Mutational analysis of a minibinder against a YhcH/YjgK/YiaL family protein

The target is a YhcH/YjgK/YiaL family protein from Flavobacteriaceae.

Target sequence: MITGTLENIKEYQAIYPAISELASYLENHSLSDLDTKTALETITLIPLKSEKPGDNFDPRVLEAHKVQMDIHITLSGVDVVAYADLDKESAIFKEYDKDGDYLLAHSDNIKTITVPAGYFCIIPNQFAHMALYAGHQDVKKIVVKFNA

Starting binder sequence: NNSPPPGTPRGRAQQRMIDKLQLMMGVIAIRIKHLKMELGSPDEKEILAAIEALRKRLRELDEMVNEVKALP

The two are predicted to dock like this:
Amino acid sequence: MITGTLENIKEYQAIYPAISELASYLENHSLSDLDTKTALETITLIPLKSEKPGDNFDPRVLEAHKVQMDIHITLSGVDVVAYADLDKESAIFKEYDKDGDYLLAHSDNIKTITVPAGYFCIIPNQFAHMALYAGHQDVKKIVVKFNA
Amino acid sequence: NNSPPPGTPRGRAQQRMIDKLQLMMGVIAIRIKHLKMELGSPDEKEILAAIEALRKRLRELDEMVNEVKALP
């Protein structure tokens, strides 16, 4: 789990080459102008927002991916990302779905990270996770997906 | 406050039922998130209807959890 300010995200392009495309996109575009899923060359940009407080429960369900990685960027509000180490702290109850690139797990040791506006969270594949988790506040965000 | 003690056979059975209901709720929450990622598509009206139907199921399951917790 790696967090930082969006203006510094290009510092991670040596580790995750797909971040170079994101950094280039940000030079000429505002993420807040995205209104639909947008596929670029190596990254896909997915706008997402919290809409209802009625989802305020803690299901203790997390997801993990094998092919793609997530970067979560908060544009407004405060996001909460729940996570657990997939191998050490999680138990898989829905096996990997190749078509959806996800599995489902639960954990008795769920941790959370707060991602305020202007910040990102990079989620390595070793972490089962759930964003827009209980405690989030009026979130508008972008999910960046790319092959890891 | 007539809930069975946690370490008894009835308390363990009650907790297993709660765990199963909460697992179903978690799967539904993930499906709602996946649907939300497709908003803005030509099918948006159908996606919003599916999200609302799944939210109704979440509320029903949550009510069932509360009913199980209230059993003597």

All structures and binding effects described here are computational predictions, not experimental measurements.

1. G26W+A29L+I30E is predicted to impair binding severely. In the parent, here the starting binder, Gly26 grazes target Pro59 and Val61, Ala29 grazes target Phe57 and Met130, and Ile30 packs against target Glu63 and Leu104. The variant cannot be placed reliably. Crowding by tryptophan and repulsion between the new glutamate and target Glu63 are both plausible causes.

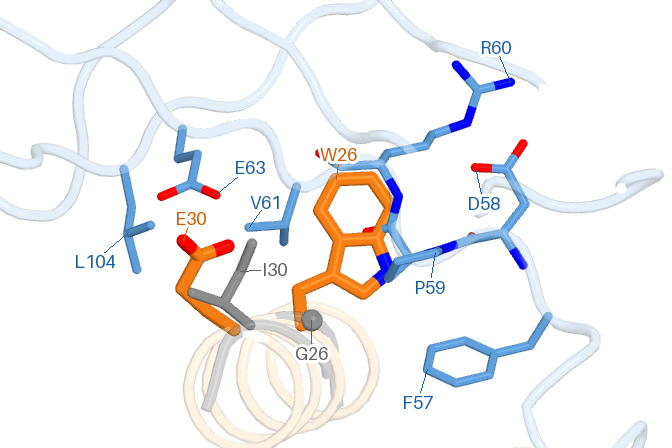
G26W and I30E laid onto the parent's pose near target Pro59, Val61, Glu63 and Leu104, with old side chains gray, new ones orange and target residues blue. Each close-up shows one of several predicted models, with close polar atoms joined by dashes; the description keeps to bonds found in a majority of the models.

2. With M25N+E38Q, predicted binding is weaker. In the parent's first helix, Met25 packs on target Phe57 and Glu38 forms a salt bridge with target Lys37. The variant's pose is uncertain, but a short polar asparagine probably covers an aromatic ring poorly, and neutral glutamine cannot form the salt bridge.

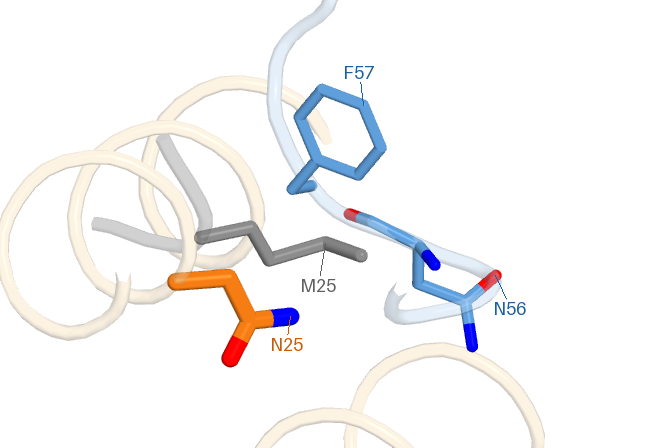
M25N beside target Asn56 and Phe57.

3. G26Y+K33M+M37I is predicted to impair binding. The parent's Lys33 brushes target Met130 and Ala131, and its Met37 packs on target Ile46. Again no dependable pose emerges. A second aromatic residue at binder position 26 suggests limited room there, although either accompanying mutation could be responsible.

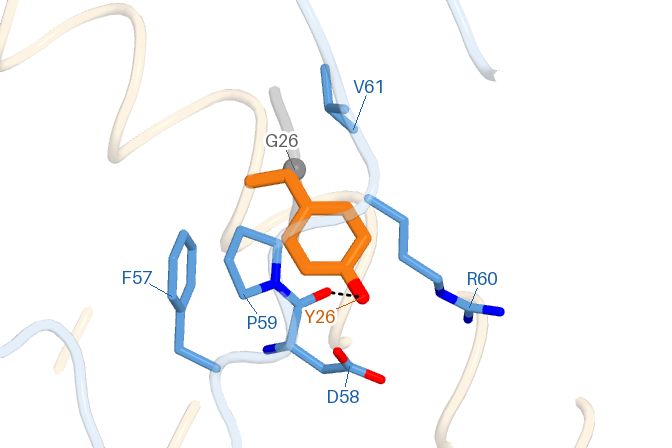
G26Y with target Phe57, Pro59 and Val61.

4. G26V+L39S+R55D leaves predicted binding essentially unchanged, and the parent is retained. In a shifted pose, the binder's Val26 packs on target Phe57 and Val61, and its loop residue Ser39 meets target Lys37. Binder Gln22 gains hydrogen bonds, but the salt bridges from binder Arg55 to target Asp55 and from binder Glu38 to target Lys37 disappear. Gains and losses may cancel.

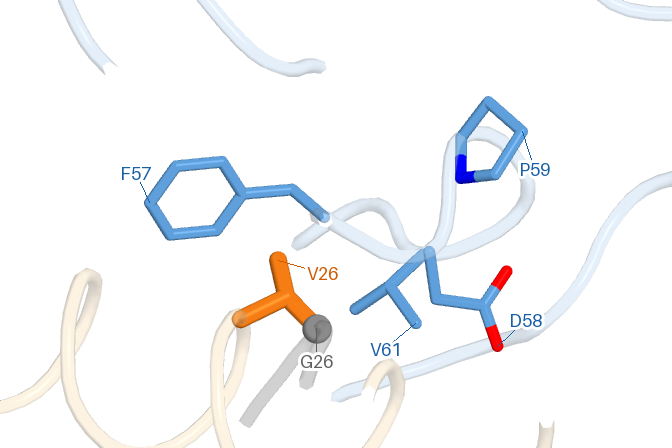
G26V with target Phe57, Pro59 and Val61.

5. For Q14K+L23E+N66D, predicted binding is stronger, and this variant becomes the parent. Binder Leu23 lay against target Phe93, whereas Glu23 packs on target Val61 and His106, where the histidine could offer its carboxylate a polar partner. The gain comes although binder Arg55 loses target Asp55 and binder Leu58 loses target Phe57. Binder positions 14 and 66 make no lasting contact before or after, but their altered charges may contribute.

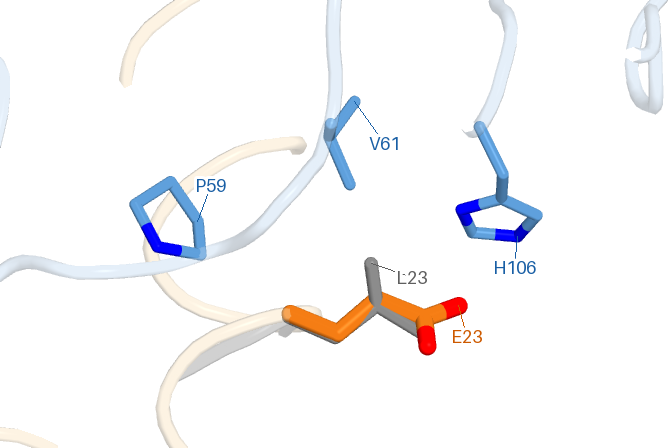
L23E near target Pro59, Val61 and His106, with the old binder laid onto the new pose.

6. Q22V+D66K is predicted to impair binding. The parent's Gln22 hydrogen-bonds to the backbone of target Asn56 and packs on target Asp58. Valine, shorter and nonpolar, only grazes that aspartate, so the lost hydrogen bond is a likely cost. The charge reversal at binder position 66 involves no persistent contact.

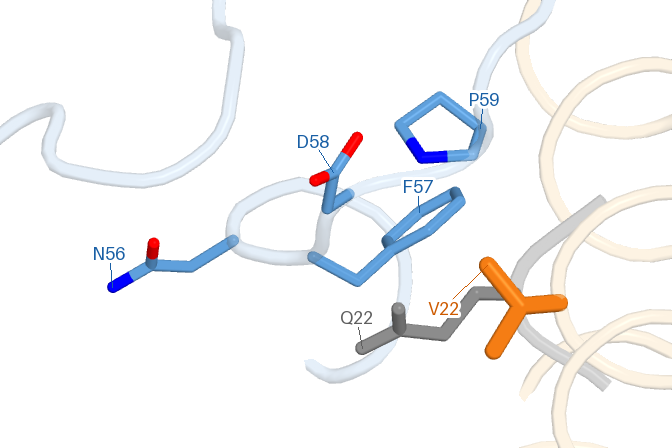
Q22V beside target Asn56 and Asp58.

7. Predicted binding is weaker with L39Y+D62K. Binder position 39 remains at the fringe near target Lys37, while position 62, in the second helix, trades glancing contacts with target Lys52 and Asn56 for one with target Phe57. Some packing is even gained elsewhere, so the contacts do not explain the decline.

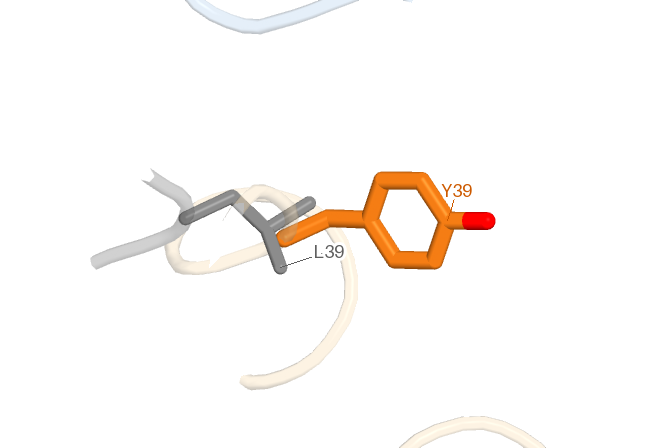
L39Y, with no target residue close enough to be drawn.

8. I30L+D66R is predicted to impair binding. Binder Leu30 keeps isoleucine's partners, target Glu63, Leu104 and Met130, and Arg66 has no regular partner. However, binder His34 loses target Tyr102 and binder Met37 loses target Lys145. The different branching of leucine may disturb how the helix sits, or the positive charge at position 66, shared with variant 6, may be unfavorable.

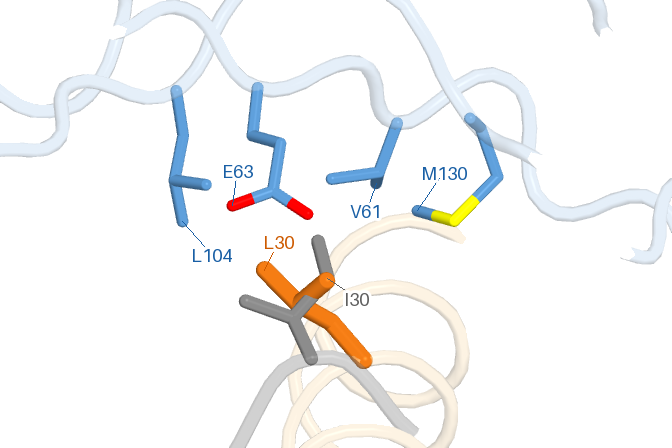
I30L among target Val61, Glu63, Leu104 and Met130.

9. M25L+L58Y gives weaker predicted binding. The pose moves and binder Leu25 loses the packing that methionine made on target Phe57. Binder Tyr58, replacing a leucine with no steady partner, only skims target Phe57 and Asp58. Methionine's long, flexible side chain may reach the ring more easily than leucine does.

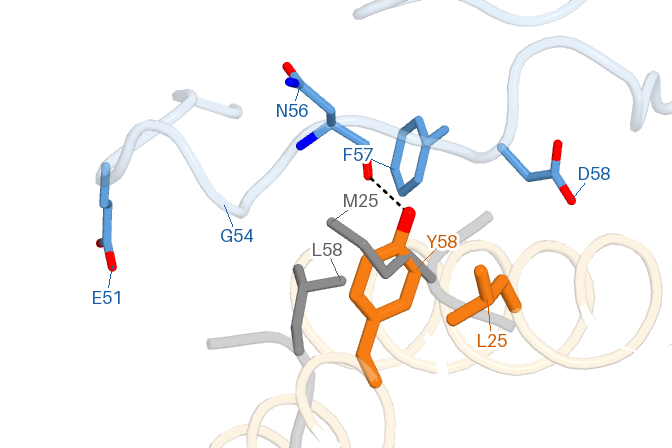
L58Y and M25L near target Asn56, Phe57 and Asp58.

10. A29Y+G40E+R57L is predicted to impair binding. Binder Ala29 packed on target Phe57; tyrosine also reaches target Met130 and Leu132, hydrogen-bonding to the latter's backbone. Binder Glu40 newly engages target Thr36, Lys37, Ile46 and Pro47, while Leu57 stays clear of the target. Yet the pose shifts, separating binder Met25 from target Phe57 and breaking the salt bridges of binder Lys33 with target Glu63 and binder Arg55 with target Glu51. These losses may outweigh the additions.

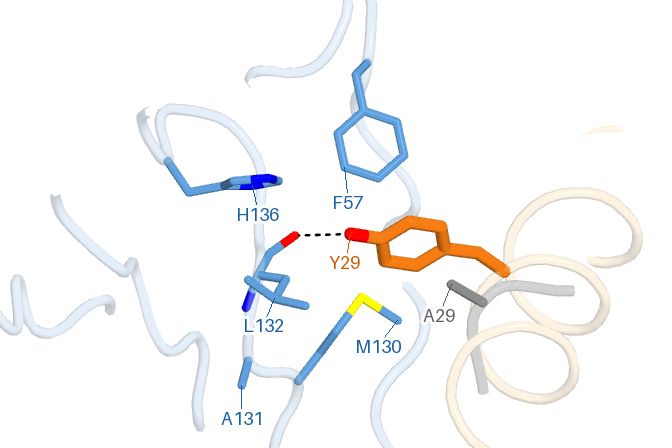
A29Y with target Phe57, Met130, Ala131 and Leu132.

11. With H34W+M37W+D66Y, predicted binding is much weaker. Binder Trp34 still packs on target Tyr102 but lacks histidine's hydrogen bond to target Glu63. Binder Trp37 keeps target Ile46 and Lys145 and adds Leu48, but loses methionine's backbone hydrogen bond to target Lys37. Binder Tyr66 makes no stable contact. The altered pose suggests that two large rings are hard to accommodate here.

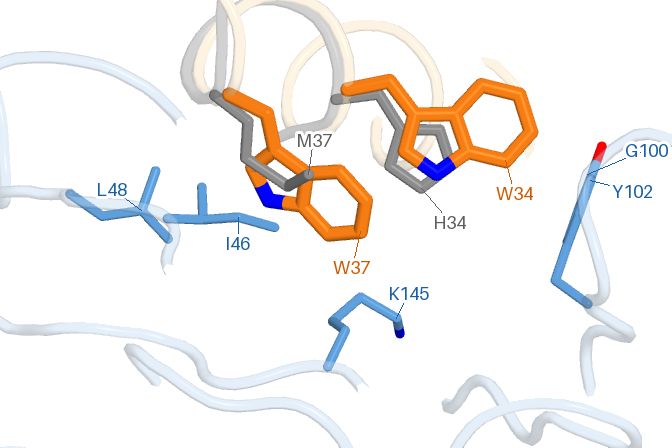
M37W and H34W near target Ile46, Leu48, Tyr102 and Lys145, with the old binder laid onto the new pose.

12. H34N+L39A is predicted to impair binding. Binder Asn34 retains neither the hydrogen bond to target Glu63 nor the packing on target Tyr102, while position 39 stays peripheral. Together with variant 11, this suggests that histidine provides a useful combination of reach, polarity and a compact ring.

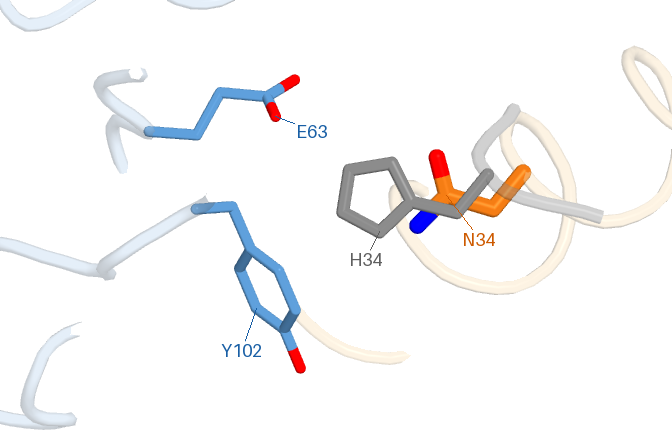
H34N with target Glu63 and Tyr102.

13. Predicted binding is weaker for E23L+E38K+D62A. The restored binder Leu23 returns to target Phe93, abandoning Val61 and His106. Binder positions 38 and 62 lose their light contacts, and binder Met37 loses target Lys145. The result fits a preference for glutamate at position 23, but three acidic residues are removed together, and Lys38 could also be repelled by target Lys37.

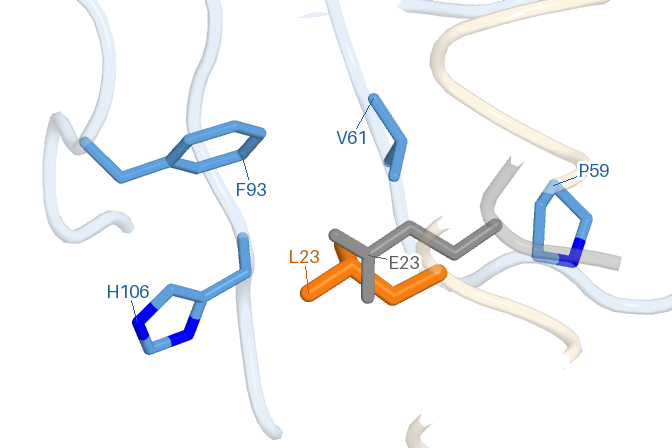
E23L with target Val61, Phe93 and His106.

14. M37L+K69Y is predicted to impair binding greatly. Binder Leu37 keeps target Ile46 but loses the packing on target Lys145 and the backbone hydrogen bond to target Lys37. Position 69 has no persistent contact with either side chain. Since variants with isoleucine and tryptophan at position 37 also fared worse, methionine's slender, flexible shape probably matters, though no variant tests it alone.

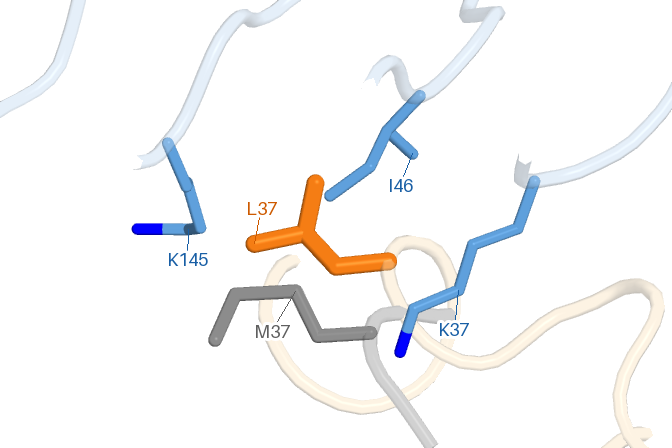
M37L with target Lys37, Ile46 and Lys145.

15. A29Y+K36Q is predicted to improve binding and becomes the parent. Where alanine packed only on target Phe57, binder Tyr29 also contacts target Glu51, Pro53, Met130 and Leu132, and hydrogen-bonds to the Leu132 backbone. Binder Gln36 exchanges lysine's packing on target Leu48 for a hydrogen bond to target Glu51. Binder Lys33 trades its salt bridge with target Glu63 for a hydrogen bond to the target Ala131 backbone, and the second helix gains contacts with target Pro53 and Gly54. Tyrosine seems to fill space that alanine left empty, but variant 10 shows that its success depends on the accompanying mutations.

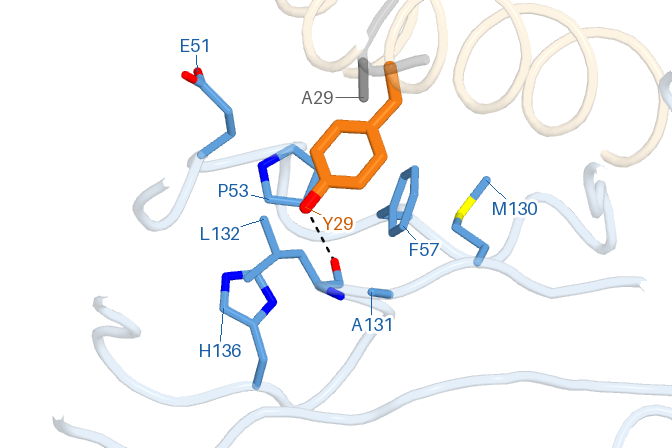
A29Y among target Glu51, Pro53, Phe57, Met130 and Leu132.

16. With M25W+R55H, predicted binding is weaker. Binder Trp25 keeps target Phe57 and reaches Pro53, but binder Tyr29 and Leu58 both lose that proline, as though displaced by the larger ring. Binder His55 replaces arginine's salt bridge to target Glu51 with a hydrogen bond.

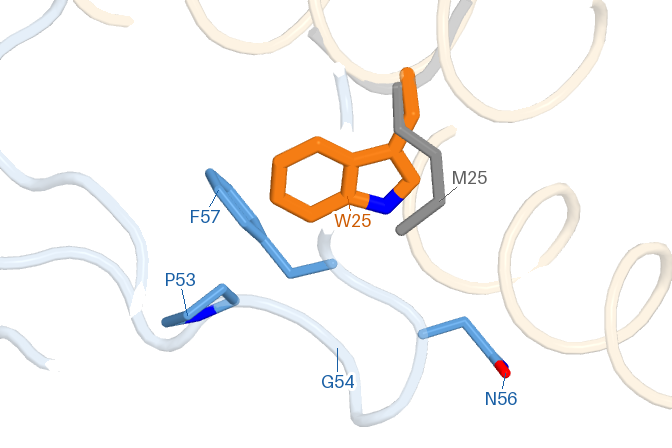
M25W beside target Pro53 and Phe57.

17. R31M+R55Q makes little difference to predicted binding, so the parent stays. Binder position 31 has no steady contact either way. Binder Gln55 packs on and hydrogen-bonds to target Glu51, although binder Tyr29 and Ile32 lose touch with that residue. The salt bridge therefore appears dispensable, which points toward tryptophan as the likelier liability in variant 16.

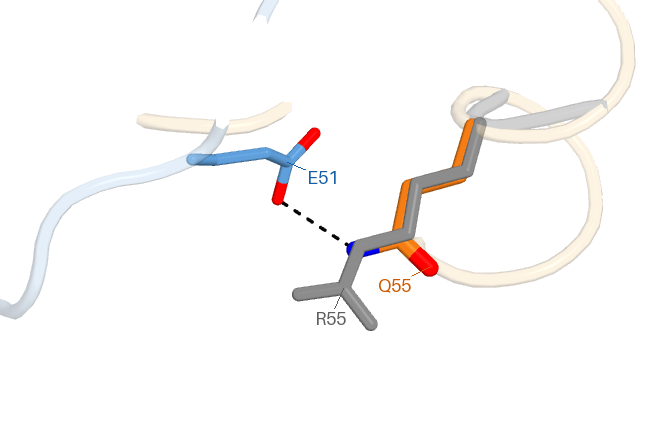
R55Q beside target Glu51.

The best design is variant 15, which carries Q14K+L23E+A29Y+K36Q+N66D and has a confidently modelled interface. Its predicted binding is much stronger than that of the starting binder.

Final binder sequence: NNSPPPGTPRGRAKQRMIDKLQEMMGVIYIRIKHLQMELGSPDEKEILAAIEALRKRLRELDEMVDEVKALP

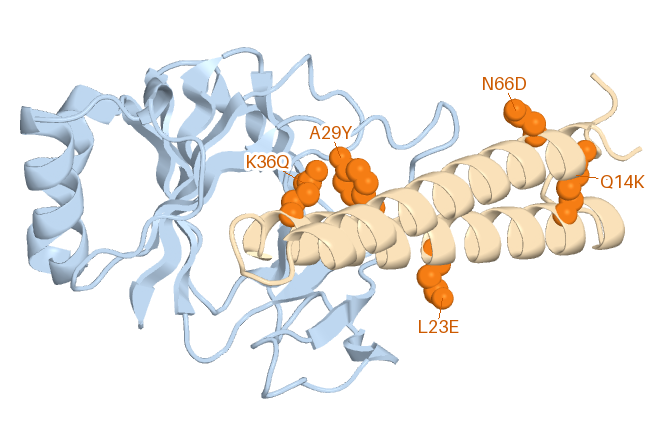
The final complex, with the target pale blue, the binder pale orange and side chains that differ from the start as orange spheres.

The predictions favor a binder whose first helix carries most of the interface, with closely fitted nonpolar side chains. These are Met25 on target Phe57, Val27 on target Phe93 and Leu104, Ile30 on target Leu104 and Met130, and Met37 among target Ile46, Leu48, Val143 and Lys145. Binder position 29 suits tyrosine, which offers both a broad ring and a hydrogen bond, at least alongside Gln36.

The favored polar residues each have a specific partner. Binder Gln22 bonds to the backbone of target Asn56, Glu23 to target His106, His34 to target Glu63 and Gln36 to target Glu51, while Glu38 pairs with target Lys37. On the second helix, either arginine or glutamine at position 55 serves target Glu51, and Asp62, Asp66 and Lys69 hydrogen-bond to target Asn56 in the final model.

The predictions argue against aromatic residues at binder position 26, replacement of Met25, Ile30, His34 or Met37, and positive charge at positions 38, 62 or 66. Because every variant combines mutations, these preferences remain inferences about the individual positions.